The target is the intracellular proteinase inhibitor BsuPI domain-containing protein from Actinomycetota, possibly just one domain of it.

Target sequence: MSVKPNPVAVGENLVLNISAANTAKESRKLSFRSSQRYDFWVVDASGDEVWRWSEGRMFAQVLEDVVLESSRKSEFTESWSLIDSKGAPVKAGEYKVFGAVIADELKSEELEIEVGVRAAAQ

Starting minibinder: SVSREEMIKIAEEVAKRIGGEAVINKDREGNAVLISIFYDKNGIPILRAVFYQDGKVFLVDAHGVAYPFPDEENVVEKFKAKLKELVKEALQ

Backbone model:
Amino acid sequence: MSVKPNPVAVGENLVLNISAANTAKESRKLSFRSSQRYDFWVVDASGDEVWRWSEGRMFAQVLEDVVLESSRKSEFTESWSLIDSKGAPVKAGEYKVFGAVIADELKSEELEIEVGVRAAAQ
Amino acid sequence: SVSREEMIKIAEEVAKRIGGEAVINKDREGNAVLISIFYDKNGIPILRAVFYQDGKVFLVDAHGVAYPFPDEENVVEKFKAKLKELVKEALQ
């Protein structure tokens, strides 16, 4: 999982990337309970969630298995505009960015990166 | 239904044109319940159609985000439009 830029200024976009890679020789199965493959979310220094990529999006209720052959990966990229779930710019400060590939085999493997948010230039 | 059969035919044709694959999953009675289109079967599907017993259909984009339709007839035109976009992109 990676984020860039870090630190980021209000008015810029934060690019979020997560991947699931099969480094084994055998194929690996990832089981998904809906059409959703991943999520990203951000919490402030108080631990309150200020943004979630999946919020307001709809996902189809369908069970799917993805077979990930040896040396292959699934990679997902999203962008956050530093606007909270209520439509307001976030305040400058320290934040935690979380990401997960929501396969059953990968539940409990949420990834976390600390990110600094700076005030807008000028 | 006739709209499902039409969507399957179009999906298979488009998959062939882009050098990818169309995968159709069926229930125990042989009814198509999921159409998936891939550039590469080891990757994520670039477009899916999900059919429910109540007649609702969801189209699902490459991000996994679903767009619901009240019935199968309303979805065919959107499905064709999305597939036309995929063919255009693949030929570039």

Every structure and outcome here is a computed prediction, and none comes from an experiment.

## Candidate 1

The binder's Pro45 grazes target Arg37, while its Ala66 pairs backbones with target Met58 and rests against Met58, Phe59 and Ala60. Would Pro45Asp with Ala66Ile make the binder better?

Probably not; predicted binding is far worse, and no reliable pose emerges. Branched isoleucine may crowd the paired backbones, though losing proline's rigidity could also matter. The starting design remains the template, the best so far, on which each candidate is built.

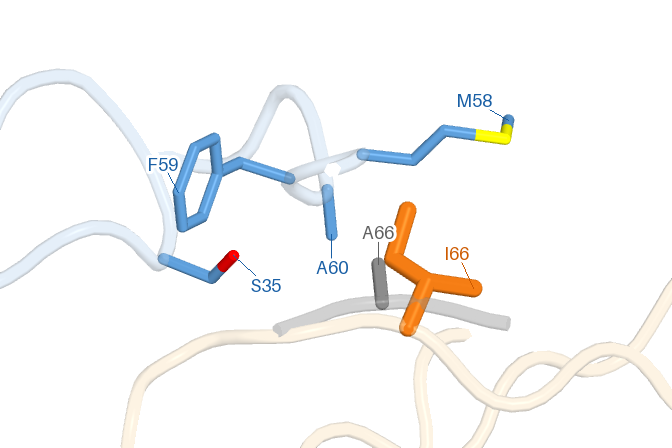
Ala66Ile beside target Met58, Phe59 and Ala60, with the old side chain in gray, the new in orange and target residues in blue. The close-ups each come from a single predicted structure, whose polar contacts are dashed; some don't hold up in repeat predictions, and the text doesn't count them.

## Candidate 2

The binder's Tyr52 lies against target Gln61 and hydrogen-bonds to its backbone, and Ala66 sits along target Met58 to Ala60. Do Tyr52Leu and Ala66Val increase binding, decrease it or leave it unchanged?

They decrease it sharply in the prediction, with no dependable placement on the target. Even valine may be too bulky at 66, but the loss of the ring at 52 is an equally plausible cause.

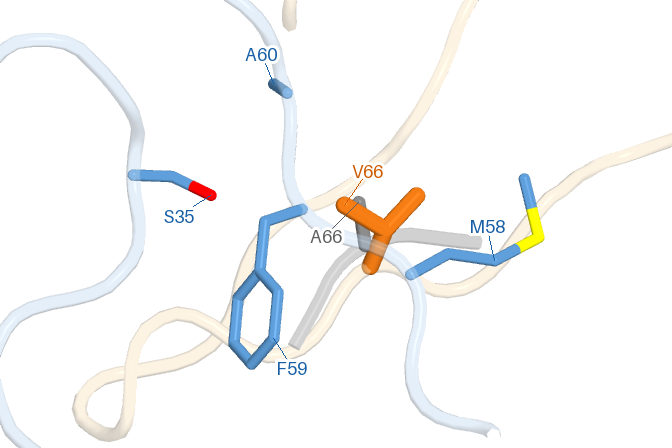
Ala66Val beside target Met58, Phe59 and Ala60.

## Candidate 3

The binder's Arg28 and Lys41 sit in loops, neither in steady contact with the target. What affinity change should we expect from Arg28Leu with Lys41Glu?

A predicted increase. The pose shifts and Leu28 settles against target Leu63, while Glu41 finds no lasting partner. The binder gives up three contacts: Asp40's salt bridge to target Arg72, Asn42 against Glu69, and Ile44 against Phe76. Burying two leucines together plausibly outweighs these losses, although the charge reversal at 41 may contribute. Both edits enter the template.

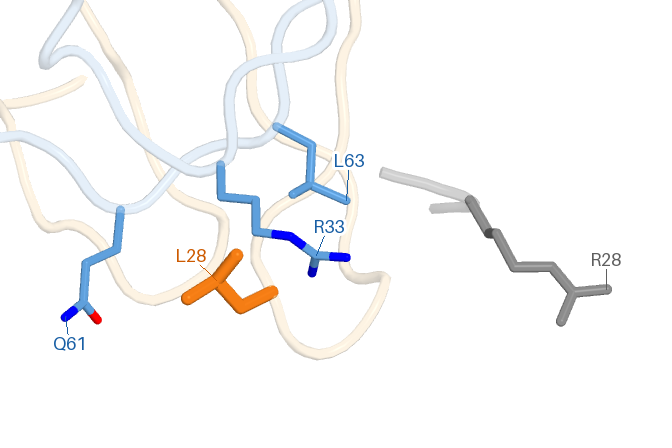
Arg28Leu near target Arg33, Gln61 and Leu63, with the earlier binder laid onto the new pose.

## Candidate 4

The binder's Lys26 now shares a backbone hydrogen bond with target Leu63, and Asp27 brushes target Gln61, Val62 and Leu63. Should Lys26His and Asp27Tyr go into affinity maturation?

No; they are predicted to weaken binding. Tyr27 presses more fully against those three residues, but His26 loses touch with the target. The extra packing may not repay the missing backbone bond.

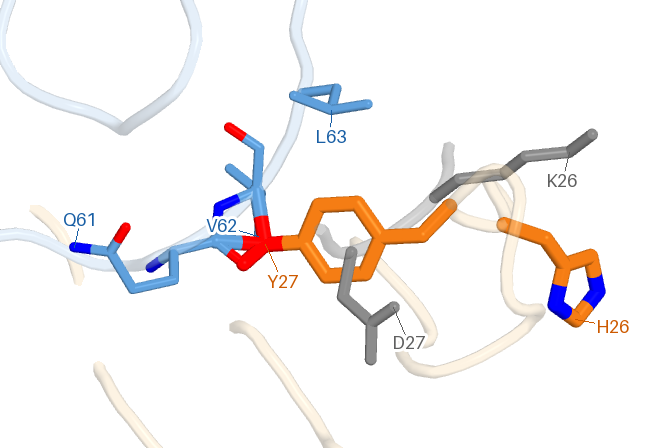
Asp27Tyr and Lys26His near target Gln61, Val62 and Leu63.

## Candidate 5

Like Lys26 at target Leu63, the binder's Gly64 makes a hydrogen bond through its backbone, in this case to target Ser35. What is the verdict on Lys26Ser with Gly64Pro?

Strongly unfavourable in the prediction, which yields no trustworthy complex. Proline has no amide hydrogen and restricts the backbone, so it probably suits a glycine's place poorly. Ser26 may add to the damage.

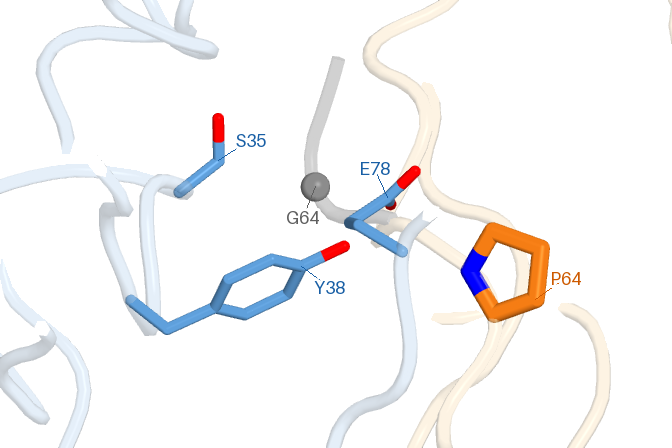
Gly64Pro near target Ser35, Tyr38 and Glu78, with the variant laid onto the template's pose.

## Candidate 6

Two binder residues meet target Ser35: Val60 with its side chain and Gly64 with its backbone. Would Val60Tyr and Gly64Met improve the binder?

Probably not; modelled binding is much worse, and the pose is uncertain. Both edits add bulk around one small serine, so crowding is a reasonable guess, though either could be responsible.

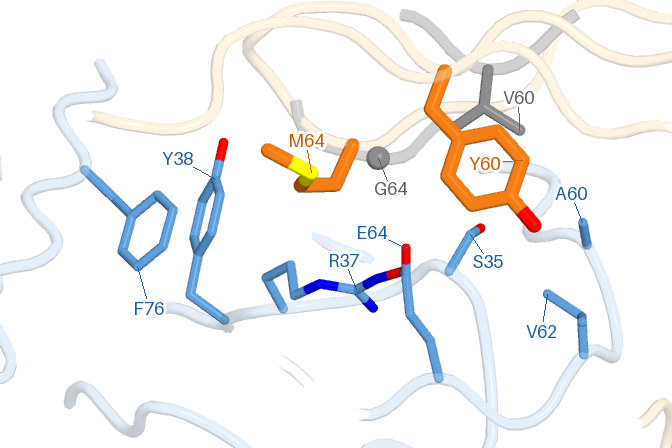
Gly64Met and Val60Tyr among target Ser35, Arg37, Tyr38, Val62 and Phe76.

## Candidate 7

The binder's Asn42 only skims target Arg72, and its Val65 nestles against target Trp53 and Arg57. Does binding rise, fall or hold with Asn42Glu and Val65Trp?

It is predicted to fall steeply. Yet Glu42 forms a salt bridge with Arg72, and Trp65 keeps both of valine's partners while adding target Phe59. These contacts do not explain the result, and they show that touching more of the target need not help.

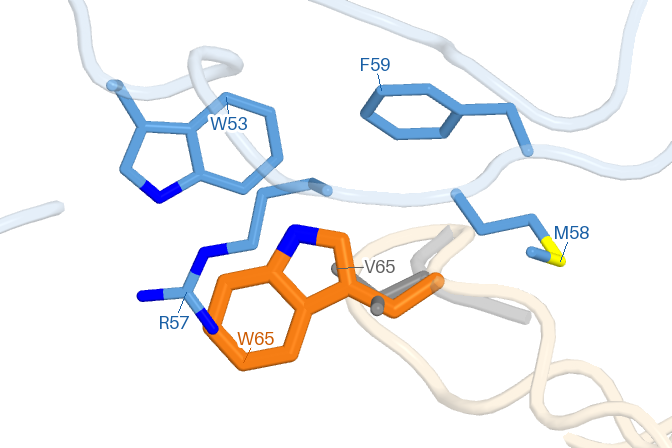
Val65Trp beside target Trp53, Arg57, Met58 and Phe59.

## Candidate 8

In the template, binder Lys26 bonds to the backbone of target Leu63, and binder Val60 leans on target Ser35. How is affinity expected to change with Lys26Asp and Val60Ala?

A large decrease is predicted. Asp26 has no steady contact, and Ala60 hardly reaches Ser35. With tyrosine and alanine both faring badly at 60, valine may be about the size that fits. However, every candidate that replaces Lys26 also falls behind, so the blame cannot be divided.

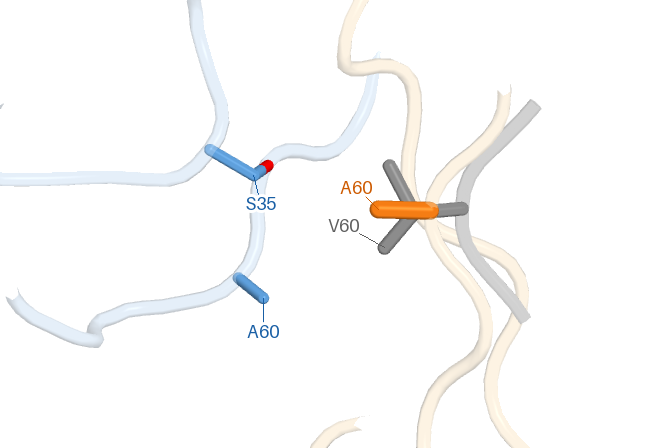
Val60Ala near target Ser35 and Ala60.

## Candidate 9

The binder's Leu28 rests on target Leu63. Its Arg48 forms a salt bridge with target Glu64, but also lies near the like-charged target Arg37. Do Leu28Met and Arg48Gln deserve a place in the template?

No; the predictions suggest they undermine binding. Met28 slips off Leu63, and Gln48 holds Glu64 by a neutral hydrogen bond. Elsewhere, binder Glu41 gains a salt bridge to target Arg72, and binder Asn42 and Ile44 reach target Ser74. The leucine contact and the original salt bridge together seem worth more than these gains and any relief from repulsion.

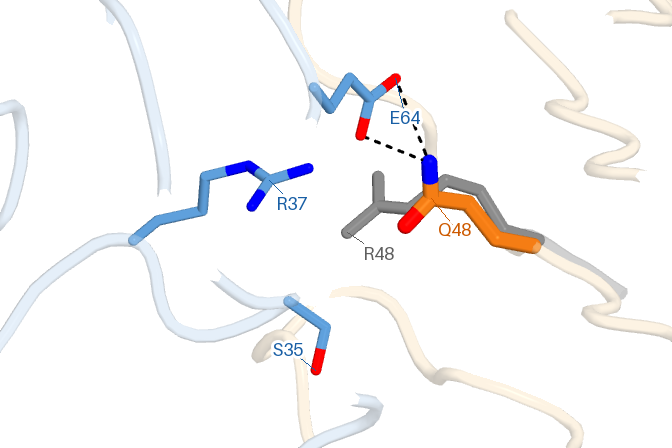
Arg48Gln near target Ser35, Arg37 and Glu64.

## Candidate 10

The binder's Tyr52 both packs against and hydrogen-bonds to target Gln61, while its Phe58 covers target Met58. How should we judge Tyr52Asn with Phe58Val?

Very unfavourably, with much weaker predicted binding. Asn52 loses steady contact, Val58 merely grazes target Ala60, and binder Leu28 comes away from target Leu63. The two rings probably provide a reach and breadth against this target loop that short side chains cannot match.

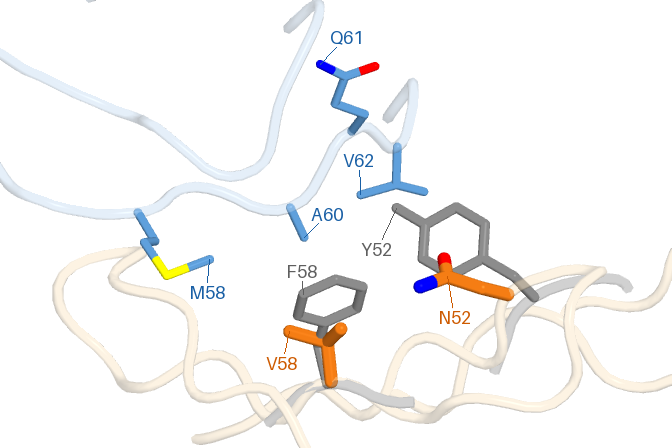
Tyr52Asn and Phe58Val beside target Met58, Ala60, Gln61 and Val62.

## Candidate 11

The binder's Arg48 pairs with target Glu64. Its His63 hydrogen-bonds to target Tyr38 and Glu78 and lies against Trp53. Would Arg48Pro with His63Gln give a better binder?

Probably not; the prediction is far worse and settles on no clear pose. Proline removes the charge at 48 and may disrupt its strand. Glutamine can hydrogen-bond, but lacks histidine's ring to set against tryptophan. Either edit could account for the drop.

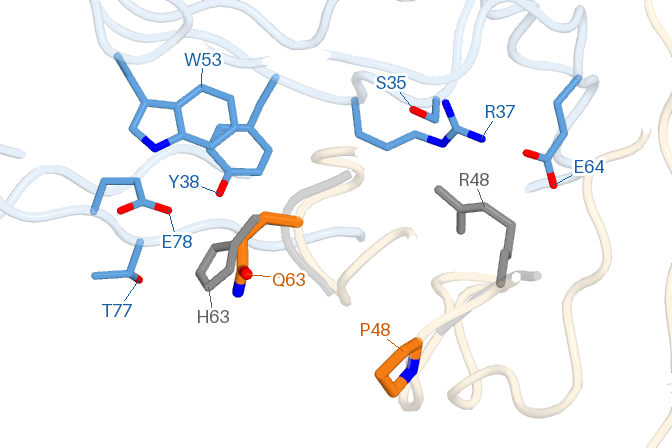
His63Gln and Arg48Pro among target Arg37, Tyr38, Trp53, Glu64 and Glu78.

## Candidate 12

Binder Val60 touches target Ser35, and binder Ala66 pairs with the backbone of target Met58. Each has been enlarged before, alongside other edits. Is binding stronger, weaker or the same with Val60Tyr and Ala66Ile together?

Much weaker, as computed, and again without a credible pose. This fits the idea that space is tight at one or both positions, although neither edit is ever tested alone.

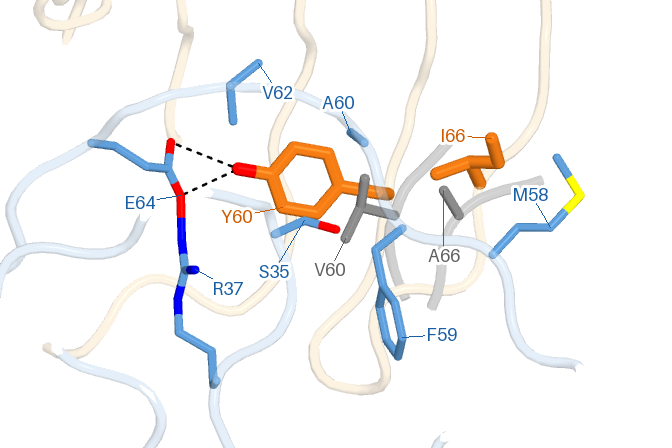
Ala66Ile and Val60Tyr near target Ser35, Met58, Phe59 and Ala60.

## Candidate 13

The binder's Gly43 and Ile44 are loop neighbours with no steady target contact in the template. What change in affinity would you expect from Gly43Pro with Ile44Phe?

The prediction is an increase. Pro43 meets target Leu68 and Arg72, and Phe44 fits among target Phe32, Arg37, Val66, Ser74 and Phe76. Binder Arg48 also gains packing against target Ser35 and a hydrogen bond to its backbone. The phenyl ring probably fills a largely hydrophobic patch, while proline may stiffen the loop that presents it. Both edits are carried forward.

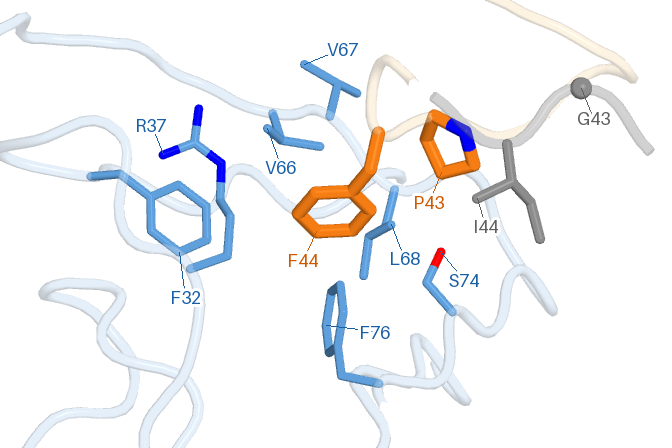
Ile44Phe and Gly43Pro among target Phe32, Arg37, Val66, Leu68, Ser74 and Phe76, with the earlier binder laid onto the new pose.

## Candidate 14

The binder's Asn25 makes no steady contact. Its Tyr52 hydrogen-bonds to the backbone of target Gln61 and now leans on Val62. Should Asn25Lys and Tyr52Phe be taken forward?

Yes; they are predicted to boost binding. Phe52 gives up the hydrogen bond but lies against both Gln61 and Val62, and Lys25 just reaches target Glu64 and Asp65. Given the leucine and asparagine candidates, the ring at 52 seems to matter more than its hydroxyl. The gain could also come from lysine's attraction to the two acids. This becomes the template.

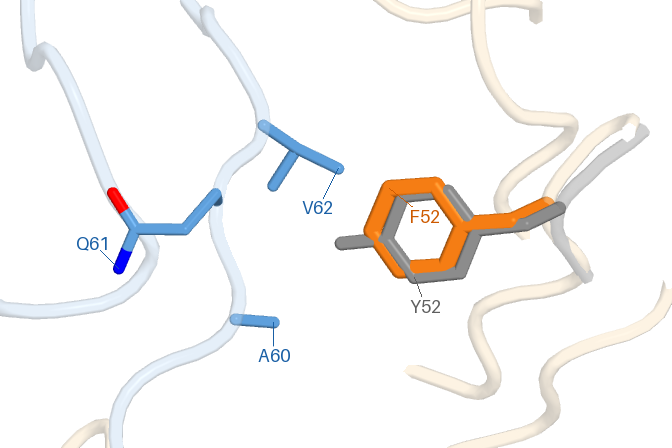
Tyr52Phe beside target Ala60, Gln61 and Val62.

## Candidate 15

The binder's Lys9 and Val75 lie in its two helices, and neither has a lasting target contact. What is the verdict on Lys9Arg with Val75Met?

Neutral; predicted binding is about the same. Neither new side chain engages the target, which probably explains why. The template stays as it is.

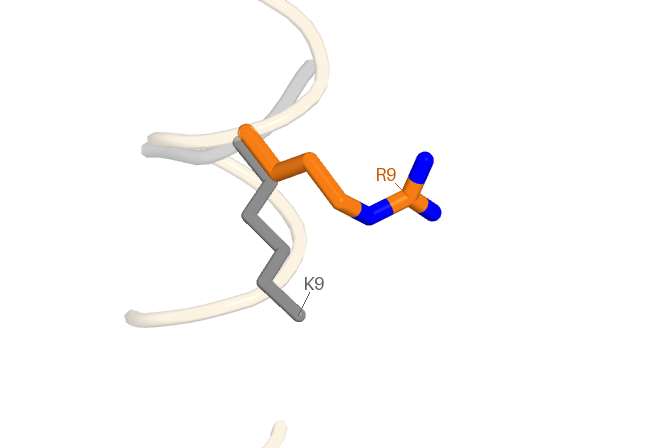
Lys9Arg, with no target residue close enough to be drawn.

## Candidate 16

The binder's Ala32 lightly touches target Val62, and its Phe52 sits against target Gln61 and Val62. Would Ala32Ser with Phe52Leu be an improvement?

Probably not; modelled binding is far worse. Neither new residue stays in contact. Binder Asp27 leaves target Val62, and binder Leu28 loses both its packing and the backbone bond it makes with target Leu63 in this template. New contacts from binder Val50 to target Val62 and binder Phe58 to target Ala60 do not compensate. The ring at 52 may help seat this whole region, though Ser32 could share the blame.

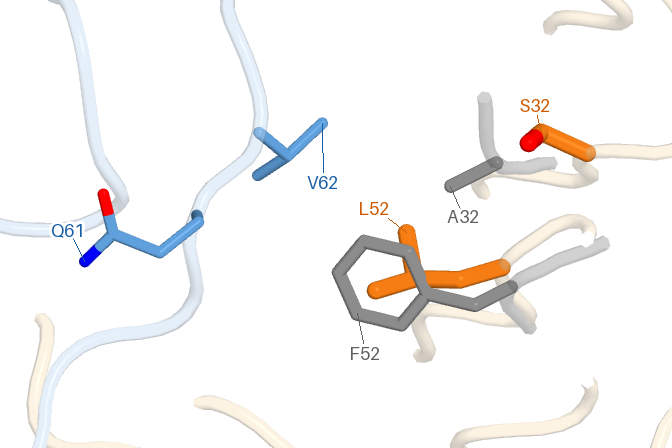
Phe52Leu and Ala32Ser beside target Gln61 and Val62.

## Candidate 17

The binder's Leu28 pairs backbones with target Leu63 and packs against Leu63 and Glu64. Its Phe44 occupies the patch around target Phe32, Val66 and Phe76. Does restoring the starting residues, with Leu28Arg and Phe44Ile, raise binding, lower it or leave it alone?

It lowers predicted binding. Arg28 keeps its hold on Leu63, adds a salt bridge to target Asp65, and hydrogen-bonds to the backbones of target Phe32 and Glu64. Ile44, however, reaches only target Ser74 and Phe76. Binder Pro43 loses target Leu68 and binder Arg48 stops packing against target Ser35, while binder Val50 and Phe58 gain the same contacts as in the previous candidate. The emptier patch at 44 is the likelier cause, since exposed polar bonds often repay little of the cost of shedding water.

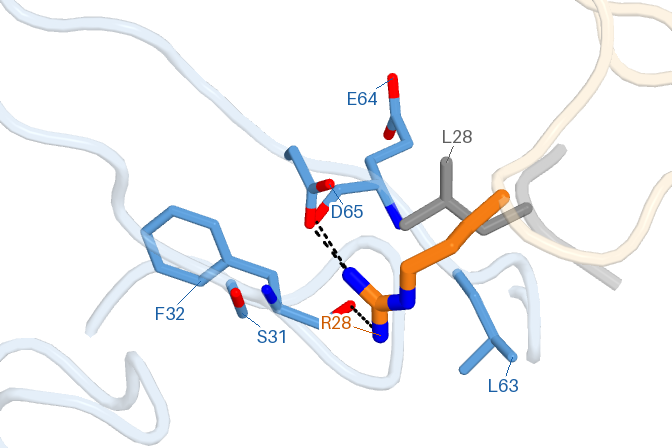
Leu28Arg near target Phe32, Leu63, Glu64 and Asp65.

## The resulting design

The best design overall is candidate 14, which carries Asn25Lys, Arg28Leu, Lys41Glu, Gly43Pro, Ile44Phe and Tyr52Phe. It is predicted to bind far better than the starting design, with a confidently modelled interface.

Final sequence: SVSREEMIKIAEEVAKRIGGEAVIKKDLEGNAVLISIFYDENPFPILRAVFFQDGKVFLVDAHGVAYPFPDEENVVEKFKAKLKELVKEALQ

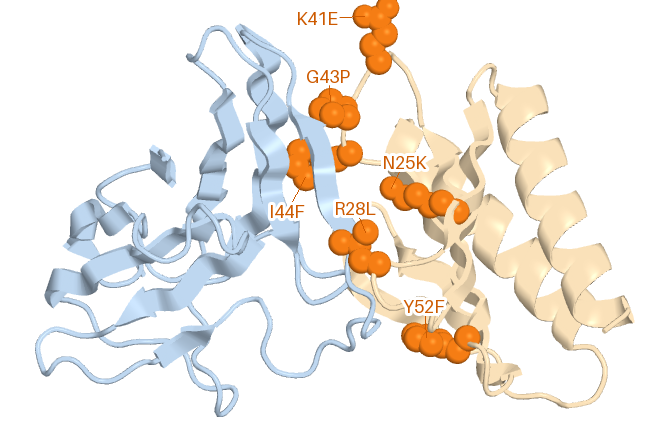
The whole final complex, with the target in pale blue, the binder in pale orange and side chains that differ from the start as orange spheres.

## What does this target want from a binder?

Since the edits come in pairs, each preference is an inference. The predictions favor hydrophobic side chains at several sites: Phe44 in the patch lined by target Phe32, Val66 and Phe76, Pro43 beside target Leu68, and Leu28 against target Leu63. They favor aromatic rings at binder positions 52 and 58, facing target Gln61 and Val62 and target Met58 respectively.

Where the chains run close, they favor keeping side chains compact: Val60 and Gly64 at target Ser35, Val65 at target Trp53 and Arg57, and Ala66 pairing backbones with target Met58. The polar anchors to retain are Arg48, for its salt bridge to target Glu64, and His63, for its hydrogen bonds to target Tyr38 and Glu78.

The predictions discourage adding bulk at binder positions 60 and 64 to 66, shrinking Val60 or the aromatic side chains, replacing Lys26, and putting proline at 48 or 64. They also caution against trading hydrophobic fit for extra salt bridges, since the candidates that gain one still fall behind their templates.